# Substitutions in a minibinder against Ceramiales uracil phosphoribosyltransferase

Target, uracil phosphoribosyltransferase from Ceramiales: MTLNIYTISHPIIQFLASSIINQNTEQNVYEKNCQYIGLLFIYEVLRKYTKIEELYIKKMYSTKNFYLINLQTKFYIFTDLSKNYKMVTEIKILLPNIEIIHIEYRNNDTMNKNTENNIKHIKIKYSNIKIFILDEIVNNEQIIKIIKYLETQTKISLNNIILACIACYDDILHKLDNIYPQLKVYTTKIVYRHKQINNN

Starting binder, 88 residues: GKLSKKEKEKKRKENKKEIEELKKEIYRLFMELKDGKDVKYAEADMEILRKNVPRMMLESAVRMLRKHAARLRALLKKHEAEKKRRKN

In silico complex, binder last:
């Protein structure tokens, strides 16, 4: 497998992720942990793509230093807000220049028309763009359709498209590797569907 | 059964009306939860909604907004109960 998979190993993030993956997690705990992991996971994913830039403003009697995050790069988070709204509110507050864009497929495997119109114009606005596709659990081929759609419609290089998911199934990663071997994938856990018979 | 064209348009109008009512309720709930002090937080939340609700299918937007409003109502009840206990 040549796919670039980065597993975030921070113990607190791992603990929170386990509560999202566990089917028996109490609903109030699940909802709260989704908010926490939305902030912390996205924070860790952004680590390599954010830098502080120092700006000097000279006034008549003083010089003021300002620290700004990524003046030259526009960040987008693409996510299904009907599922993932609770994960993205905190990061928008922390990084107000991040733009969050809703994506969803209709039952007939088509993208929402309003989303299509927005996506087509992204390339025109900015020269430096990073797109993060955010999901909780990637367990089916719909993610592949989303990536293909973004690549073809926005004409943004695959180098600037990152998949970020709390968990991802191994069989989907293999399919992604076959189609997009250079894609960067950030996750906390790889889930396996293959039967493992443990005769210990 | 299937909905007629007139019934589909009535449902669409009802969904649009409910979306606007829910957005107003969410803003009020958020400001009450923060005692009117954290306008920046409320504005960030409303910006996400303002930009994305038109990009969502109406039924999906209604479901999301109902869930979000319900979460905020529950948090507000807990917040008010805690303030009461601390004063006593």
């Amino acid at each position: 497998m040549t796919l670039n998979i980065y597993t975030i190993s921070h113990p607190i993030i791992q603990f929170l992720a386990s509560s999202i993956i566990n089917q028996n997690t109490e609903q109030n705990v699940y909802e709260k942990n989704c908010q926490y992991i939305g902030l912390l996971f996205i924070y860790e994913v952004l680590r390599k793509y954010t830098k502080i830039e120092e700006l000097y403003i000279k006034k008549m009697y003083s010089t003021k230093n300002f620290y700004l995050i990524n003046l030259q790069t526009k960040f987008y988070i693409f996510t299904d807000l009907s599922k993932n709204y609770k994960m993205v509110t905190e990061i928008k507050i922390l990084l107000p220049n991040i733009e969050i864009i809703h994506i969803e497929y209709r039952n007939n495997d088509t993208m929402n028309k309003n989303t299509e119109n927005n996506i087509k114009h992204i390339k025109i606005k900015y020269s430096n763009i990073k797109i993060f596709i955010l999901d909780e659990i990637v367990n089916n081929e719909q993610i592949i359709k989303i990536i293909k759609y973004l690549e073809t419609q926005t004409k943004i290089s695959l180098n600037n498209i990152i998949l970020a998911c709390i968990a991802c199934y191994d069989d989907i990663l293999h399919k992604l590797d076959n189609i997009y071997p250079q894609l960067k994938v950030y996750t906390t856990k790889i889930v396996y569907r293959h039967k493992q018979i443990n005769n210990n | 059964g299937k909905l007629s064209k007139k019934e589909k348009e009535k449902k669409r109008k009802e969904n649009k009306k409910e979306i606007e009512e829910l957005k107003k309720e969410i803003y009020r709930l958020f400001m009450e939860l923060k005692d009117g002090k954290d306008v920046k937080y409320a504005e960030a939340d409303m910006e996400i909604l303002r930009k994305n609700v038109p990009r969502m299918m109406l039924e999906s937007a209604v479901r999301m907004l109902r869930k979000h409003a319900a979460r905020l109502r529950a948090l507000l009840k807990k917040h008010e109960a805690e303030k009461k206990r601390r004063k006593n």

The site combines a helical surface of the target (including L81, S82, Y85, E90, K92 and I93), a strand running from E99 to H102, and the loop residues E104 and R106. The starting binder meets it mainly with its second and third helices and the loop between them. All structures and binding effects described here come from computation, not from measurement.

## 1. M56L + M57L

Introducing M56L + M57L into the binder sharply decreases its predicted affinity. In the starting design, these loop methionines lie against the target, M56 at S82 and H102, and M57 at E104 and R106. Leucine is also hydrophobic but shorter and branched, so it may fit less well. The variant cannot be placed reliably, and the starting design remains the running best.

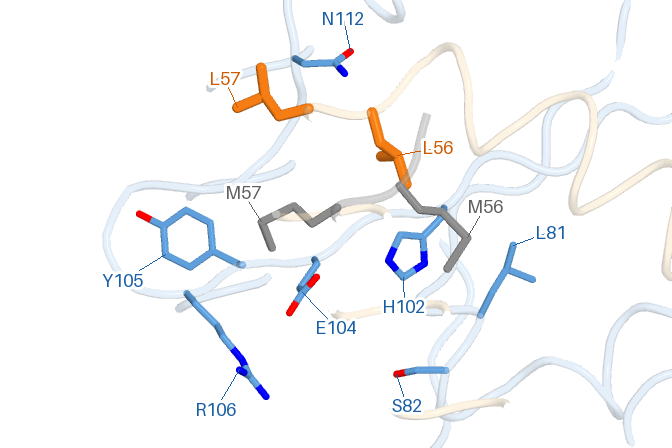
M56L + M57L near target S82, H102, E104 and R106, with old side chains in gray, new ones in orange and target residues in blue. Only one of the repeated predictions is pictured each time, with dashes for its possible hydrogen bonds; the discussion ignores those that don't recur across predictions.

## 2. K34H + D45L + H68L

Benchmarked against the running best, the K34H + D45L + H68L variant ranks higher for predicted binding. Binder position 45 trades a hydrogen bond to target Y85 for packing against T89. L68 keeps the histidine's contact with target Y85 and adds S82, while H34 only grazes target K86.

The binder shifts, bringing its F30 against target Y85 and its A44 against T89 and K92, and giving up a few contacts elsewhere. Nonpolar side chains plausibly suit the surface around Y85, although no single substitution can be credited. All three are carried forward.

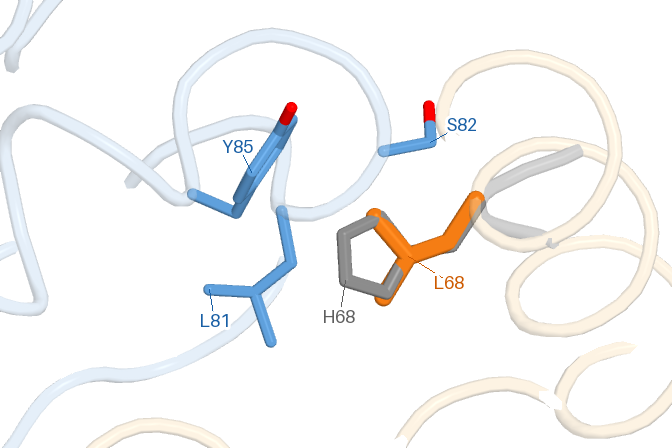
H68L beside target L81, S82 and Y85, with the old binder superposed on the new pose.

## 3. R63Q + K78Y

Introduced into the running best, R63Q + K78Y produces essentially no net change in predicted binding. Q63 loses the arginine's salt bridge to target E104, but also removes a positive charge from beside target R106. Y78 stays against target Q27 and adds packing and a hydrogen bond with E26. These effects may cancel, or each may be small. Neither substitution is kept.

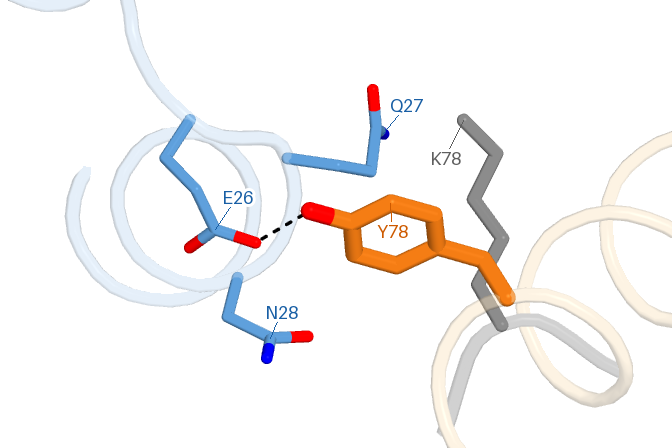
K78Y beside target E26, Q27 and N28.

## 4. L68Y + E82I

Introducing L68Y + E82I greatly decreases modelled affinity. The binder's Y68 still touches target Y85 but loses S82, suggesting that the large ring fits less well than leucine. Binder position 82, previously just brushing target N28, now sets a nonpolar side chain against the acidic E26. The pair is discarded.

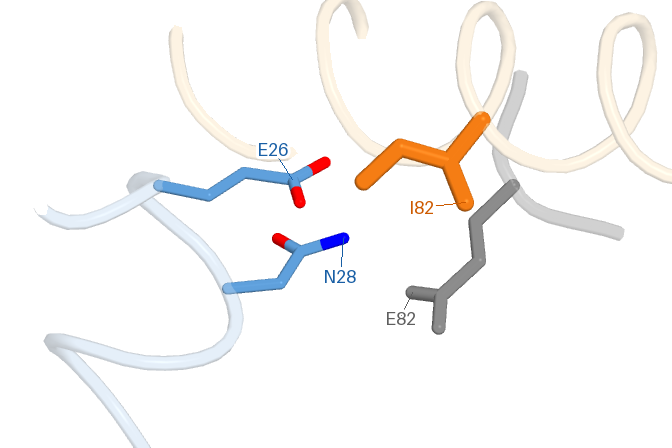
E82I near target E26 and N28.

## 5. M64Y + K78H

The M64Y + K78H variant ranks far below the running best for predicted binding. Y64 extends the methionine's contact with target H102 to L81 and S82, and H78 retains target Q27. Nearby, however, binder R63 and K67 lose contacts with target E104, and binder L68 leaves target S82. The ring may gain its contacts by displacing its neighbours. The running best stands.

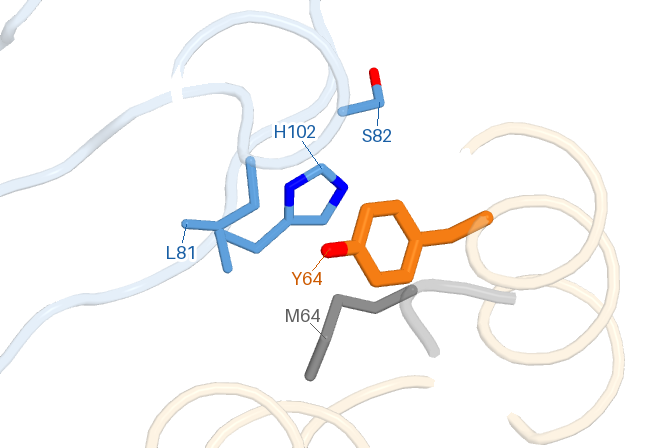
M64Y beside target L81, S82 and H102.

## 6. I48Y + M64S

I48Y + M64S produces a large loss in computed binding. Binder I48 normally sits among target L81, V88, T89, K92 and I100, a largely hydrophobic patch that may have no room for tyrosine. Serine at binder position 64 would remove most of the side chain that covers target H102. No dependable pose emerges to test either explanation, and both substitutions are dropped.

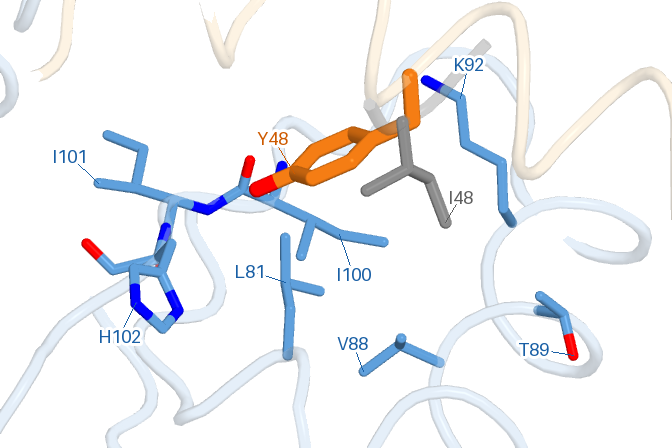
I48Y near target L81, V88, T89, K92 and I100, with the variant superposed on the earlier pose.

## 7. L33I + R71D

Introducing L33I + R71D increases the binder's predicted affinity. Where R71 simply rested against target Y85, D71 hydrogen-bonds to it and forms a salt bridge with target K86. I33 loses the leucine's faint contact with that lysine. Elsewhere, binder P54 and R55 gain contacts with the target, while binder F30 leaves Y85.

The charge reversal is the likelier cause, since an acid complements K86, but it is not tested alone. This variant becomes the running best.

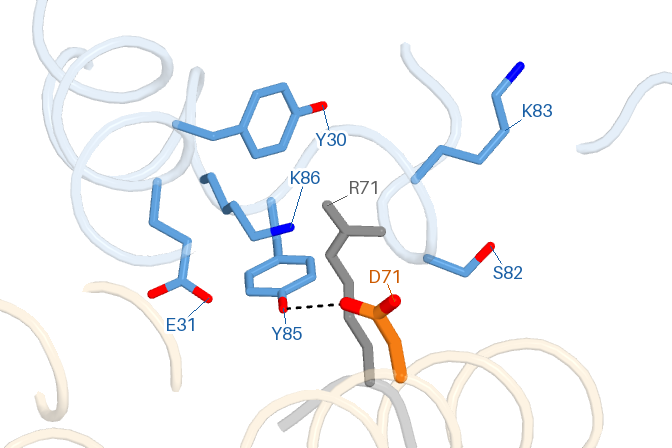
R71D among target E31, S82, Y85 and K86.

## 8. I33V + L75A

Against the running best, I33V + L75A ranks higher for modelled binding. Both side chains shrink. A75 keeps the leucine's contact with target Q27 but releases E31, which binder V33 now touches. Binder H79 also reaches target Q27. Less bulk may let the helices settle against this polar part of the target. Both substitutions are carried forward.

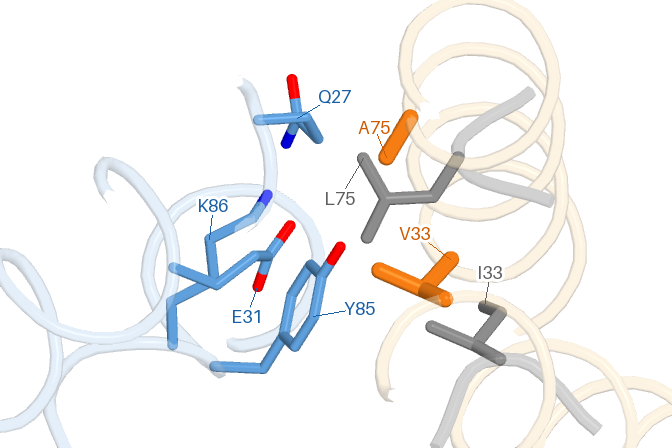
L75A and I33V with target Q27, E31, Y85 and K86.

## 9. N52Y + R63Y

Introduced into the running best, N52Y + R63Y produces a large loss in predicted binding. Binder N52 hydrogen-bonds to the target backbone at I100 and H102, a role well suited to a small amide. Y52 gives up both bonds and bonds to target E99 instead. Binder positions 63 and 67 also lose their salt bridges to target E104, and a new one between binder K51 and target E99 evidently does not compensate. The pair is not kept.

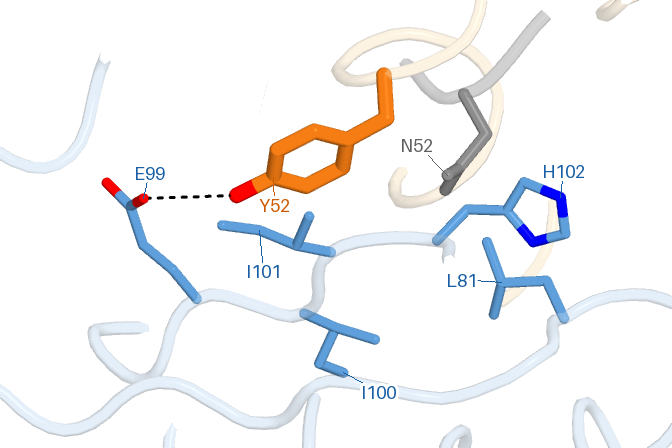
N52Y beside target L81 and E99 to H102.

## 10. A44Y + K67H

Introducing A44Y + K67H strongly decreases expected affinity. Binder A44 fits against target T89, K92 and I93. Tyrosine exchanges the K92 contact for E90, while binder Y41 loses target I93 and binder I48 loses target K92, as though the ring wedges the helix away. H67 also forfeits the lysine's salt bridge to target E104 and most of its contact with S82. The running best is unchanged.

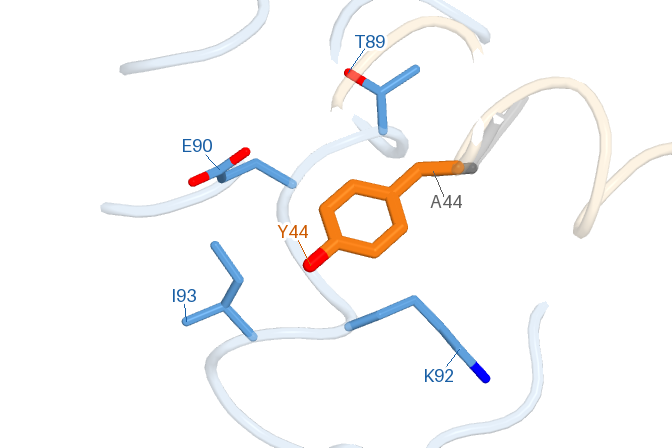
A44Y against target T89, E90, K92 and I93.

## 11. A44I + A75E

The A44I + A75E variant ranks far lower for predicted binding. Both substitutions enlarge alanines that lie directly against the target, A44 at T89, K92 and I93, and A75 at Q27. Crowding is plausible, as is repulsion between E75 and target E31, but the model gives no trustworthy placement. Neither is retained.

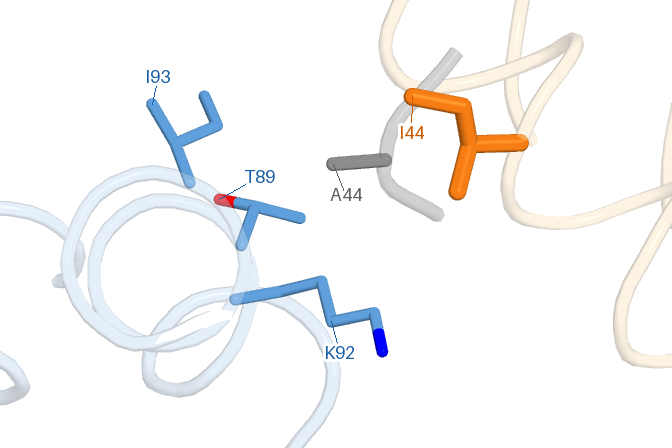
A44I near target T89, K92 and I93, with the variant superposed on the earlier pose.

## 12. D38E + L68Y

D38E + L68Y produces a steep loss in modelled binding, with no reliable pose. Binder D38 forms a salt bridge with target K32, and glutamate preserves that charge on a longer side chain. Tyrosine again replaces the leucine against target S82 and Y85. Its recurrence from variant 4 points toward L68Y, without clearing D38E. Both are discarded.

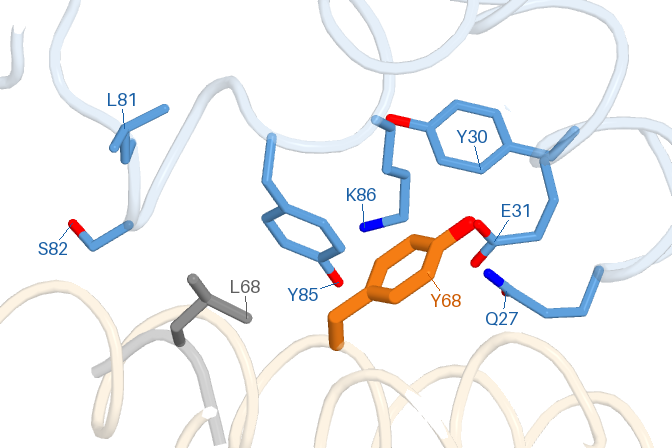
L68Y near target S82, Y85 and K86, with the variant superposed on the earlier pose.

## 13. A44E + M56H

Introducing A44E + M56H greatly decreases predicted affinity, and the binding pose becomes uncertain. E44 would put bulk and charge into the close fit with target T89, K92 and I93. H56 replaces the flexible methionine against target H102 with a rigid, more polar ring. Either could be responsible, and neither is kept.

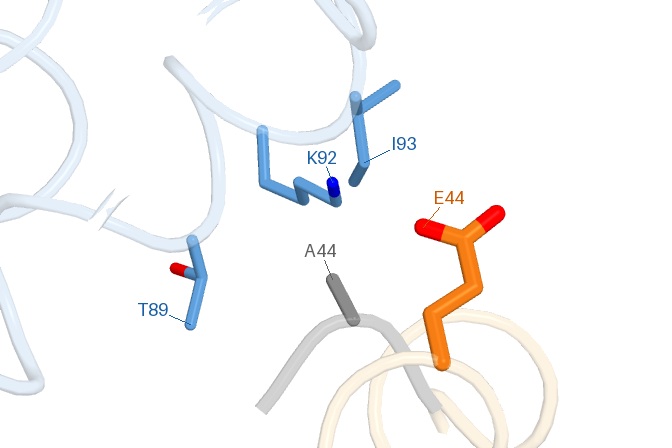
A44E near target T89, K92 and I93, with the variant superposed on the earlier pose.

## 14. N52L + M57E

Benchmarked against the running best, N52L + M57E ranks far lower for computed binding. Leucine resembles asparagine in size but cannot make its side-chain hydrogen bonds, and L52 only skims the target strand. Binder M57 by now just grazes target D109 and N112, whereas E57 touches K113 and hydrogen-bonds to N117. As in variant 9, the lost bonds to the target backbone are a likely cost. The running best stands.

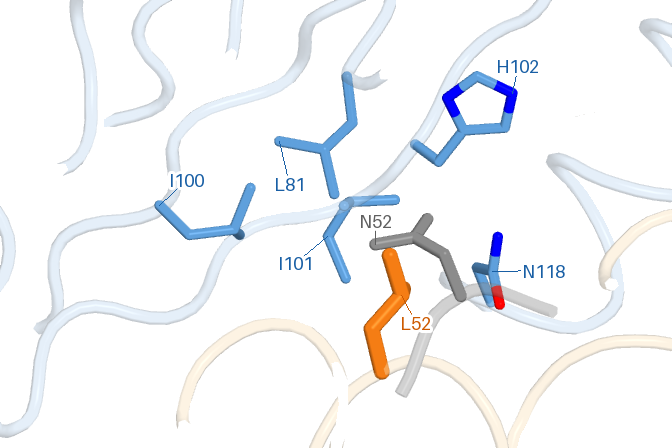
N52L beside target L81, I100, I101 and H102.

## 15. L45R + A75G + H79E

L45R + A75G + H79E produces a large loss in predicted binding. Binder L45, which now lies against target Y85, gives way to an arginine that touches T89, pairs with E90 and makes a backbone hydrogen bond to Y85. Binder positions 75 and 79 both lose target Q27, and glycine may also weaken the helix. The pose shifts, pulling binder V33, K40 and Y41 off some of their contacts. The new interactions appear insufficient, and all three substitutions are dropped.

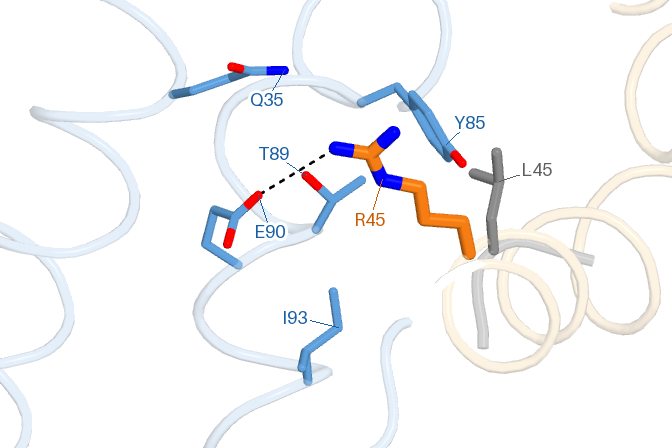
L45R near target Y85, T89 and E90, with the old binder superposed on the new pose.

## 16. H34R + M57E + L68H

Introducing H34R + M57E + L68H sharply decreases modelled affinity. The binder adopts a different pose, with H68 against target H10, P11 and I12 instead of S82 and Y85. R34 leaves the vicinity of target E31 and Q35 for the like-charged R47 and K51, and E57 has no consistent partner. Losing the leucine may loosen the earlier pose, though these contacts do not establish why the binder moves. The variant is not kept.

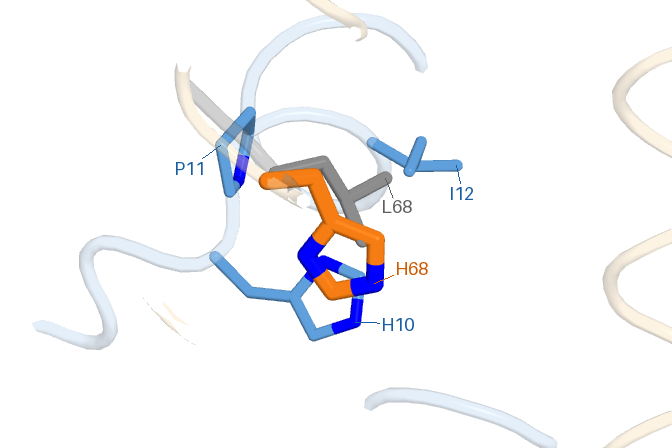
L68H near target H10, P11 and I12, with the old binder superposed on the new pose.

## 17. Y41F + A75V

The Y41F + A75V variant ranks below the running best for predicted binding. F41 still packs against target T89, E90 and I93, but loses Q35 and, lacking a hydroxyl, the hydrogen bond to E90. V75 regains the contact with target E31 that leucine had, while binder V33 loses it, reversing the exchange in variant 8. The salt bridge from binder R86 to target E26 also disappears. Either substitution may contribute, and neither is kept.

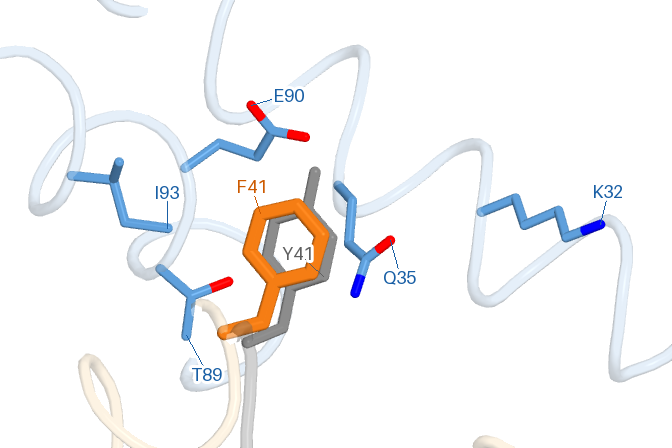
Y41F among target Q35, T89, E90 and I93.

## Final design and preferences of the target

The overall best is variant 8, which carries L33V + K34H + D45L + H68L + R71D + L75A relative to the start. Its predicted binding is far better than that of the starting design, and its interface is modelled with confidence.

Final binder: GKLSKKEKEKKRKENKKEIEELKKEIYRLFMEVHDGKDVKYAEALMEILRKNVPRMMLESAVRMLRKLAADLRAALKKHEAEKKRRKN

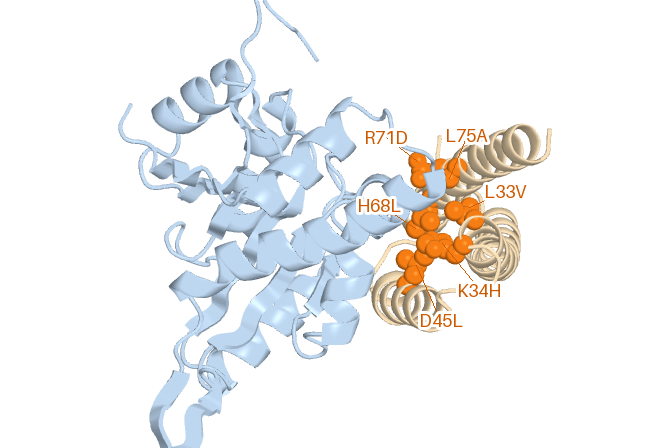
The final complex, with the target in pale blue, the binder in pale orange and side chains that differ from the start as orange spheres.

Because every variant combines substitutions, preferences at single positions are inferences. The predictions favor aliphatic packing around target Y85 from binder L45, L68 and L72, with binder I48 against target L81, V88 and I100. They also favor keeping methionines at binder positions 56 and 64, against target H102. Small residues suit the close approaches: alanine at binder position 44, against target T89, K92 and I93, and at position 75, against target Q27, supported by valine at 33.

The favored polar contacts are binder N52 with the target backbone at I100 and H102, binder D71 with target Y85 and K86, and binder Y41 with target E90. Binder K67 supplies a salt bridge to target E104, while the one from binder R63 appears more dispensable.

The predictions argue against enlarging binder A44, placing tyrosine at 48, 64 or 68, removing the amide at 52, and using glycine or larger residues at 75. Extra contacts from one side chain appear to be a poor trade when its neighbours lose theirs.